# Nanobody design review: Prevotellaceae UPF0102 protein SAMN04487827_0766

Target sequence: MAAHNELGRWGEEVASEFLQHQGYEILERDWKSGHHDLDIIATKGDTLVFVEVKTRRNRLYGAPEEAIDYKKRLALQSAINHYVKSHCAYANVRFDVISIVGMIGNNMPEIDHIMDVTLI

Starting nanobody, numbered sequentially along the chain: QLQLVESGGGLVQPGGSLRLSCEASGFVFGIILMGWYRQAPGKQRELVAFILSSGMTDYADSVKGRFTISRDNAKNTVYLQMNSLRPEDTAIYYCAALLVEGTGLETYWGKGTPVTVSS

Here is the predicted structure of the unmutated complex.
Amino acid sequence: MAAHNELGRWGEEVASEFLQHQGYEILERDWKSGHHDLDIIATKGDTLVFVEVKTRRNRLYGAPEEAIDYKKRLALQSAINHYVKSHCAYANVRFDVISIVGMIGNNMPEIDHIMDVTLI
Amino acid sequence: QLQLVESGGGLVQPGGSLRLSCEASGFVFGIILMGWYRQAPGKQRELVAFILSSGMTDYADSVKGRFTISRDNAKNTVYLQMNSLRPEDTAIYYCAALLVEGTGLETYWGKGTPVTVSS
């Protein structure tokens, strides 16, 4: 029960550590917009990257980025626009999904970093 | 290759203590998590505790308050202090590491160290 309650927290920590080891600089975690929180905001070179972290016990049908429903996609786009308007201009802006499948338990987790996912 | 070597297992009476050690050697760059798992006869391997490179820790409910995981970064070593041991803690204890390799994560396992808690 406790491991399940912490599933999202350790997943976001793993995602953050993974990105740092891949050469990203973490700018924000859980950045608050009036409409939706952005999980991770990072940079790599001149690219501003917004990352949605999905943590699941088992692999589900379809690609992980396809599991973001339309309502959430709109909320994420709105939050990204808010951040971009209130911060320095970047040459490139990108939305990524990091999917962590499995638990730190009887199955070891896998990670997929899906870059440049179209929101709308 | 990353290698993980456990030590510190053995036979102990209920209520006793043991301290397990796991030393990582070889290619240690990219380790983001180290932890301890255990497998009792006839059971699935289960998480006991883990520690992230950030310092975040977590424990299985069955060991909370009795076991403590800690890390010595200078030695690339993780410890599991096991107090108030019970017969149900009897298992082979495995060290595991989650490592960034290329664009993914890879898991490395130690050979295991047996722990027997016998009344």
């Amino acid at each position: 029960m406790a491991a399940h309650n912490e599933l999202g927290r350790w997943g976001e920590e793993v995602a953050s550590e993974f990105l740092q080891h891949q050469g990203y600089e973490i700018l924000e975690r859980d950045w608050k917009s009036g409409h939706h929180d952005l999980d991770i905001i990072a940079t790599k070179g001149d690219t501003l990257v917004f990352v949605e972290v999905k943590t699941r016990r088992n692999r589900l049908y379809g690609a992980p980025e396809e599991a973001i429903d339309y309502k959430k996609r709109l909320a994420l786009q709105s939050a990204i626009n808010h951040y971009v308007k209130s911060h320095c201009a970047y040459a490139n802006v990108r939305f990524d999904v990091i999917s962590i499948v499995g638990m730190i338990g009887n199955n070891m987790p896998e990670i997929d970093h899906i870059m440049d996912v179209t929101l709308i | 290759q990353l290698q993980l070597v456990e030590s510190g297992g053995g036979l102990v009476q209920p209520g006793g203590s043991l301290r397990l050690s796991c030393e990582a050697s070889g290619f240690v760059f990219g380790i983001i998590l180290m932890g301890w798992y255990r497998q009792a006869p006839g059971k699935q391997r289960e998480l006991v505790a883990f520690i992230l490179s950030s310092g975040m820790t977590d424990y299985a409910d069955s060991v909370k308050g009795r076991f403590t995981i800690s890390r010595d970064n200078a030695k690339n070593t993780v410890y599991l202090q096991m107090n108030s041991l019970r017969p149900e803690d009897t298992a082979i204890y495995y060290c595991a590491a989650l490592l960034v390799e290329g664009t993914g994560l890879e898991t490395y396992w130690g050979k295991g160290t047996p722990v027997t808690v016998s009344s």

All structures and binding effects described here are computed, and none has been measured.

## L to K at position 52, L to F at position 105

This candidate is expected to hurt binding badly, so the starting design remains the incumbent. Originally, L52 in CDR2 rests against target E13, and L105 in CDR3 against target F18 and I111. Lysine and phenylalanine look chemically suited to those neighbours, but the candidate cannot be placed reliably, leaving the loss unexplained.

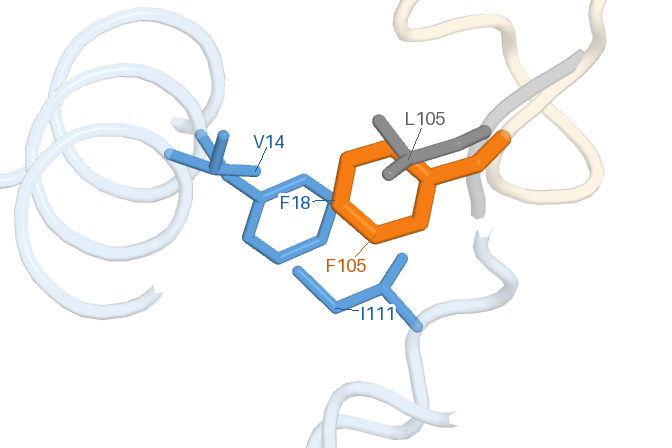
L to F at position 105, overlaid on the earlier pose, with the old side chain gray, the new one orange and target V14, F18 and I111 blue. The close-ups each come from a single predicted structure, whose polar contacts are dashed; a bond that most other predictions lack is treated as absent in the text.

## I to M at position 32, L to F at position 33

These CDR1 substitutions are expected to hurt and are dropped. Binder I32 lies against target E17 and H21, while binder L33 only grazes target I104. A longer chain beside a bulky ring may fit poorly, although no dependable model of the complex shows this.

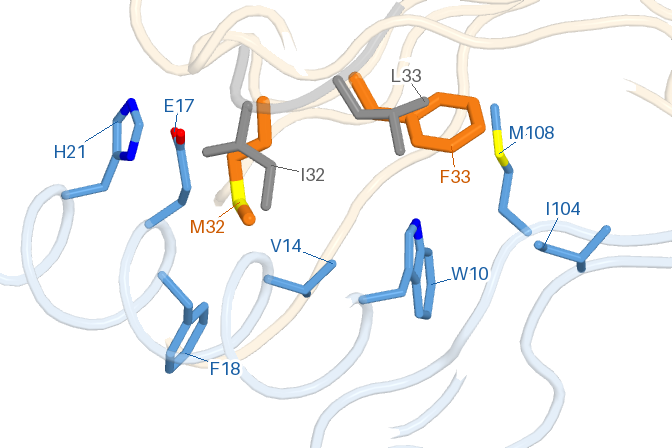
I to M at position 32 and L to F at position 33, with target residues including E17, H21 and I104.

## F to I at position 50, V to S at position 100

Shrinking both side chains is expected to hurt, and the incumbent stays. F50 in CDR2 meets target W10 and I104, and V100 in CDR3 meets target F18 and H21. Lost nonpolar surface is a plausible cause, but the new binding geometry is uncertain.

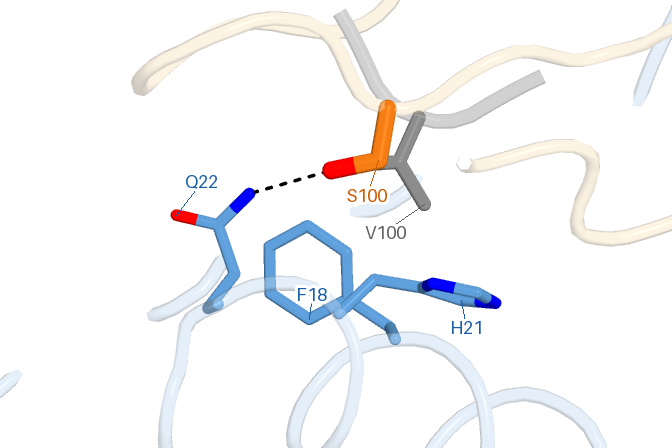
V to S at position 100, beside target F18, H21 and Q22.

## I to E at position 31, T to S at position 103

The pair is expected to hurt and is set aside. Both sites are peripheral: I31 in CDR1 brushes target H21, and T103 in CDR3 brushes target F18 and Q22. Such faint contacts do not explain the result, and the candidate has no trustworthy placement.

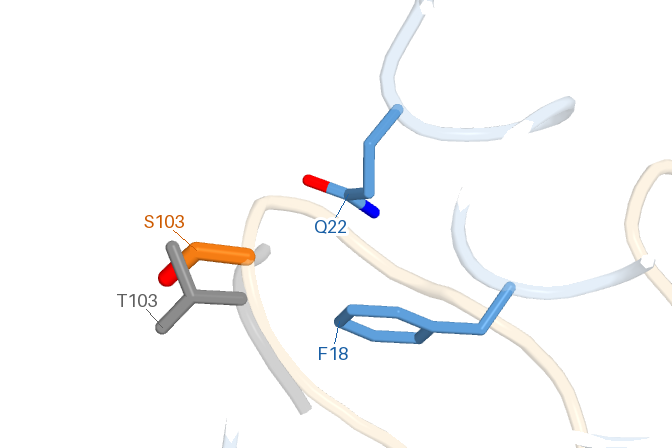
T to S at position 103, near target F18 and Q22.

## L to I at position 33, D to Y at position 58

This candidate is expected to help and becomes the incumbent. Binder position 33 trades its faint contact with target I104 for packing against target M108 and P109. In CDR2, D58 hardly reaches target E6, whereas Y58 lies against target E6, W10 and I104.

Tyrosine removes a negative charge near a glutamate and offers a ring to nonpolar neighbours, which may contribute, though neither substitution is tested alone. Elsewhere, framework Y37 gains a hydrogen bond to the target's N107 backbone, while binder L47 and F50 lose contact with target I104.

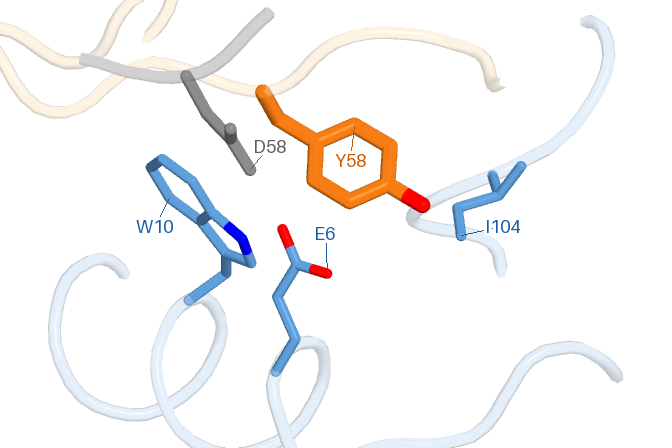
D to Y at position 58, among target E6, W10 and I104.

## G to N at position 30, M to K at position 56

Together these are expected to hurt severely, and neither is kept. G30 in CDR1 skims target H21, and M56 in CDR2 lies along target R9, W10 and E13. Replacing glycine could strain the loop, and lysine would face both positive and negative neighbours. Without a reliable complex, the cause stays open.

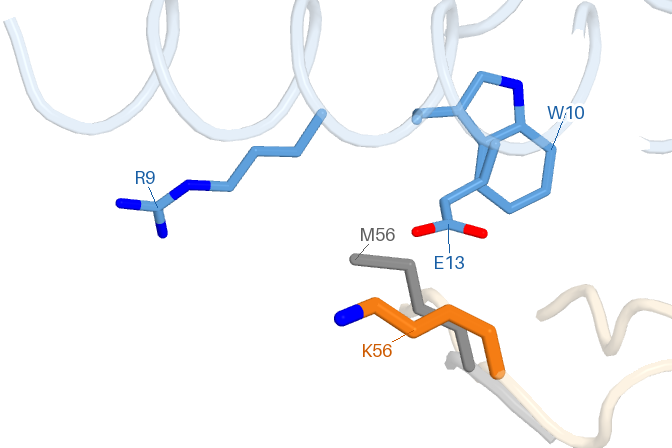
M to K at position 56, with target R9, W10 and E13.

## F to R at position 50, S to Y at position 54

These CDR2 substitutions are expected to hurt, so the incumbent stands. Its F50 contacts target M103, whereas R50 meets target W10 and hydrogen-bonds to the target backbone at M103, G105 and N107. Binder Y54 leans on target E17 but lacks the backbone hydrogen bond that S54 makes to it. Framework Y37 also loses target M108. The new polar bonds may not repay these losses and the cost of partly burying a charge.

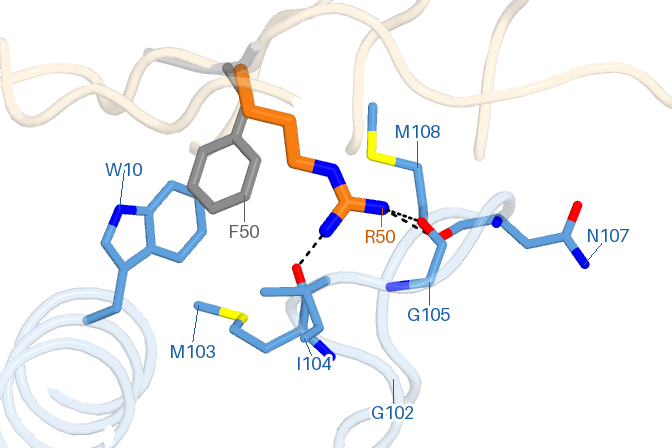
F to R at position 50, with target residues including W10, M103, G105 and N107.

## M to R at position 56, L to W at position 98

Enlarging these residues is expected to hurt, and the candidate is discarded. Binder R56 forms a salt bridge with target E13 but sits near the like charge of target R9. In CDR3, L98 contacts target M108, while W98 contacts target P109 instead. Binder I33 also loses target M108, and binder Y37 its bond to target N107, suggesting that the large ring unsettles packing around this target loop.

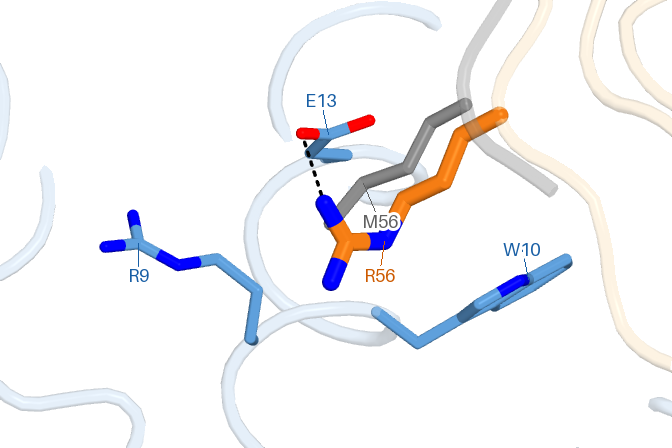
M to R at position 56, beside target R9, W10 and E13.

## S to I at position 54, G to A at position 102

The candidate is expected to hurt and goes no further. In the incumbent, the backbones of S54 in CDR2 and G102 in CDR3 hydrogen-bond to target E17 and Q22, respectively. Both bonds disappear: I54 rests on target E13, and A102 finds no lasting partner. Small residues may let these loops present their backbones to the helix.

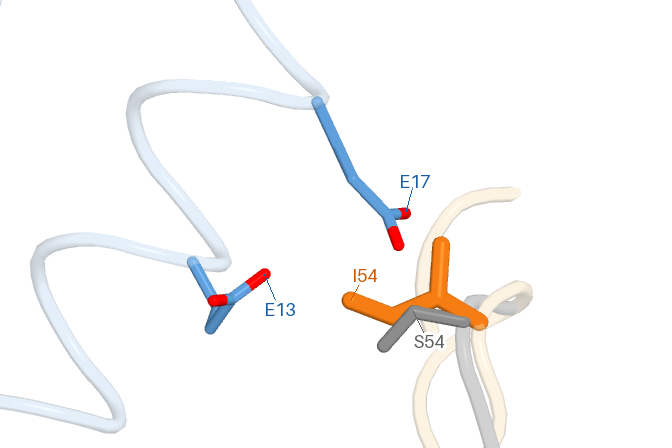
S to I at position 54, near target E13 and E17.

## Y to W at position 58, T to Y at position 107

These aromatic substitutions are expected to hurt, leaving the incumbent in place. Binder W58 keeps target E6 and I104 but loses target W10. In CDR3, Y107 contacts target M108, as T107 already does. Framework R45 loses hydrogen bonds to target N106 and N107, so the added bulk seems to disturb more than it supplies.

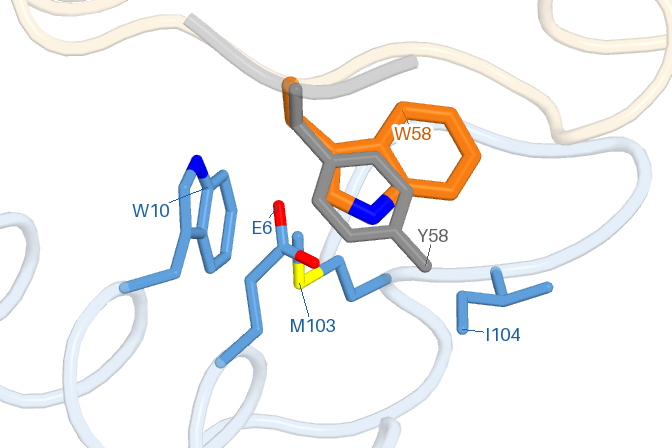
Y to W at position 58, with target E6, W10, M103 and I104.

## I to R at position 32, T to F at position 107

This combination is expected to hurt greatly and is rejected. Binder I32 sits against target E17 and H21, and binder T107 against target M108. Arginine could in principle pair with the glutamate, but both replacements need more room. Crowding is only a guess, since no convincing bound arrangement emerges.

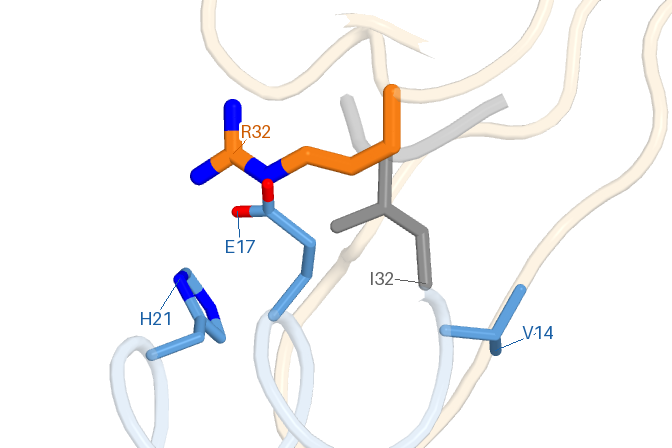
I to R at position 32, beside target V14, E17 and H21.

## M to R at position 56, Y to D at position 58

Introducing these charges is expected to hurt, and the incumbent holds. Binder R56 forms salt bridges with target E6 and E13 but lies close to target R9. Binder D58 gives up the tyrosine's packing and brings a negative charge near target E6. Neither residue now rests against target W10, and that loss, with the repulsions, may outweigh the salt bridges.

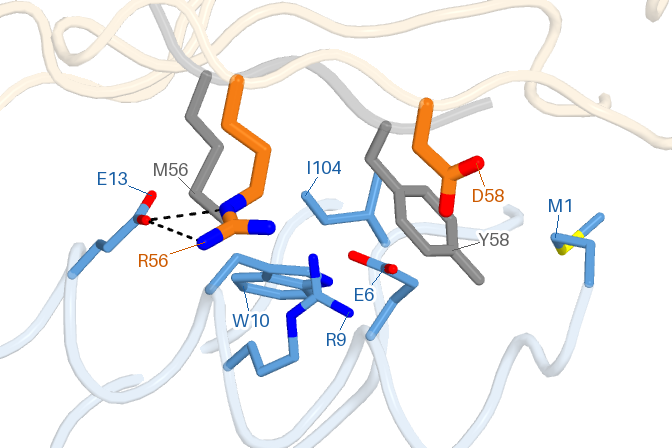
M to R at position 56 and Y to D at position 58, with target residues including E6, R9, W10 and E13.

## Y to D at position 58, L to G at position 98

Binding is expected to stay about the same, so the incumbent is retained. Binder D58 loses target E6 and I104, but here it contacts and hydrogen-bonds to target W10. Binder G98 keeps only a trace of the leucine's contact with target M108. Elsewhere, binder I32 gains target F18, and binder T103 forms a backbone hydrogen bond with target H113. The substitutions may offset each other, or each may matter little here.

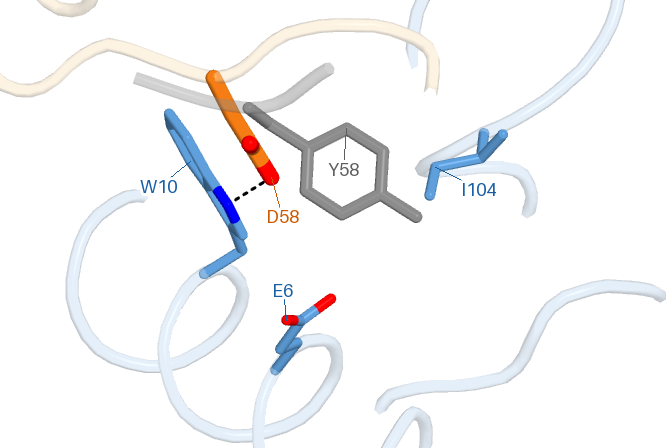
Y to D at position 58, among target E6, W10 and I104.

## I to Y at position 32, A to M at position 97

This pair is expected to hurt sharply, and the incumbent is unchanged. Binder I32 rests on target E17 and H21, while A97 in CDR3 only just reaches target M108. A tyrosine ring may crowd the target helix, and methionine may disturb the base of CDR3. Neither idea can be checked, because the candidate's position on the target is too uncertain.

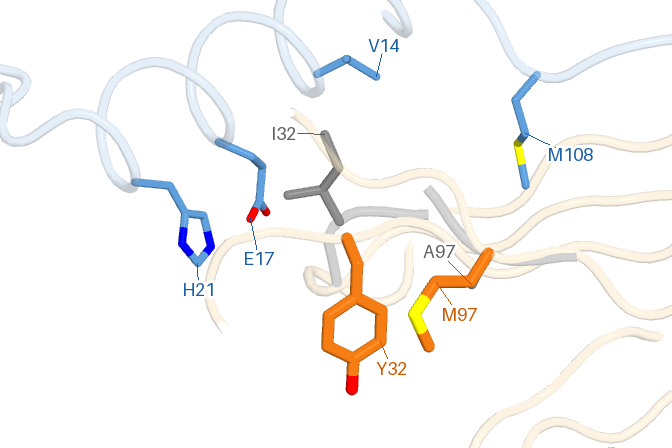
I to Y at position 32 and A to M at position 97, overlaid on the earlier pose, with target V14, E17, H21 and M108.

## I to L at position 32, L to G at position 98

These substitutions are expected to help, and both enter the incumbent. Binder L32 keeps target E17 and H21 and adds target F18, while binder G98 largely releases target M108. Binder L52 and S53 gain interactions with target E17, although binder M56 loses target R9 and binder L105 loses target F18.

Leucine branches farther from the backbone than isoleucine and may fit the helix better, while glycine may give the surfaces room to settle. Their shares of the gain cannot be separated.

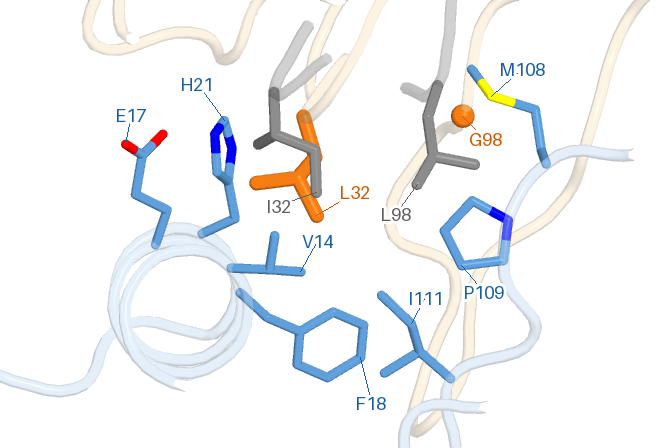
I to L at position 32 and L to G at position 98, with target residues including E17, F18, H21 and M108.

## M to K at position 56, G to T at position 104

The combination is expected to help, and it takes over as the incumbent. Binder K56 preserves the methionine's packing against target W10 and E13 and adds a salt bridge to E13. In CDR3, T104 skims target F18 and I111 as the glycine does, and also brushes target D112. Its neighbour, binder L105, regains target F18 and picks up target P109.

Lysine plausibly suits this site by laying its nonpolar stem along the tryptophan and offering its charge to the glutamate. However, the same substitution is expected to hurt severely when paired with N30 in an earlier incumbent, so context matters, and the threonine may share the credit.

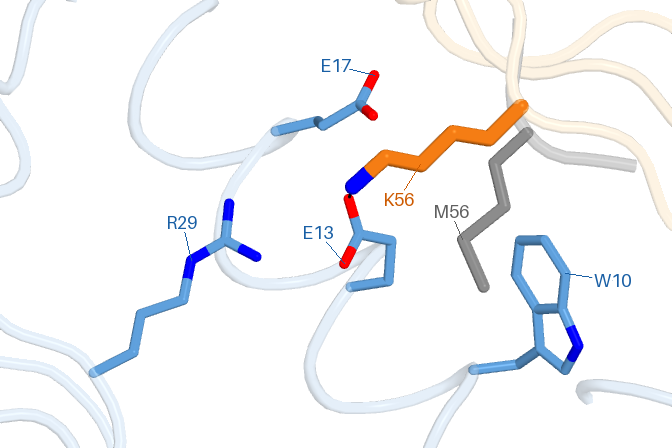
M to K at position 56, with target W10, E13, E17 and R29.

## Y to E at position 58, G to N at position 98

These substitutions are expected to hurt heavily, and neither is carried forward. Binder Y58 lies against target E6, W10 and I104, and binder G98 grazes target M108. Neither E58 nor N98 holds a stable contact, and the nanobody adopts a different pose. Losing the ring and placing an acid near target E6 may contribute, but the rearrangement prevents assigning the loss to either site.

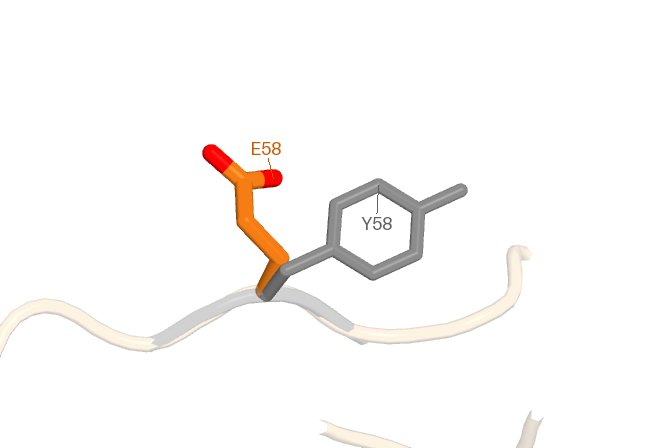
Y to E at position 58, with the old binder overlaid on the new pose and no target residue near enough to be drawn.

## The resulting design and what the predictions favor

The best design overall carries I to L at position 32, L to I at position 33, M to K at position 56, D to Y at position 58, L to G at position 98 and G to T at position 104. Together they are expected to help greatly relative to the start, and the interface is modelled with confidence.

Final nanobody: QLQLVESGGGLVQPGGSLRLSCEASGFVFGILIMGWYRQAPGKQRELVAFILSSGKTYYADSVKGRFTISRDNAKNTVYLQMNSLRPEDTAIYYCAAGLVEGTTLETYWGKGTPVTVSS

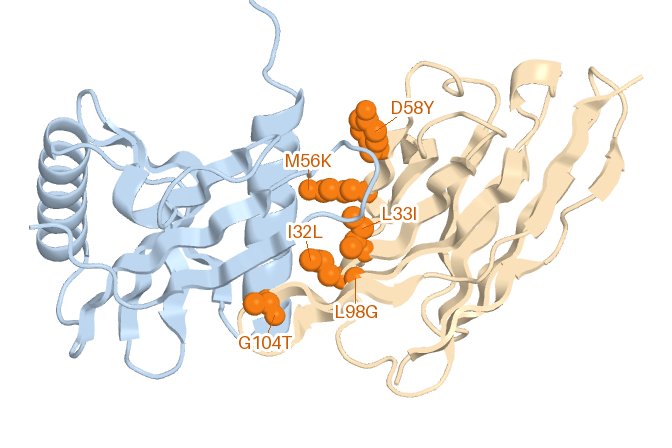
The whole final complex, with the target pale blue, the binder pale orange and the side chains that differ from the start as orange spheres.

Along the target helix, the predictions favor medium-sized nonpolar side chains: binder L32 and V100 against target F18 and H21, and binder L52 against target W10, V14 and E17. They also favor tyrosine at binder position 58, spanning target E6, W10 and I104, and, alongside T104, lysine at binder position 56 to pair with target E13. Small residues supply the hydrogen bonds, with binder S53 and S54 engaging target E17, and binder G102 engaging target Q22.

Binder I33 and framework Y37, R45 and L47 hold the target loop from I104 to M108, where the predictions favor compact binder residues at positions 98 and 107. Binder T103 and L105 pair their backbones with target H113 and I111.

The predictions argue against longer or aromatic side chains at binder position 32, large rings at 98 and 107, and added bulk at 54 and 102. Acids at 58 are at best neutral. Because every candidate changes two residues, these preferences are inferences from pairs of substitutions.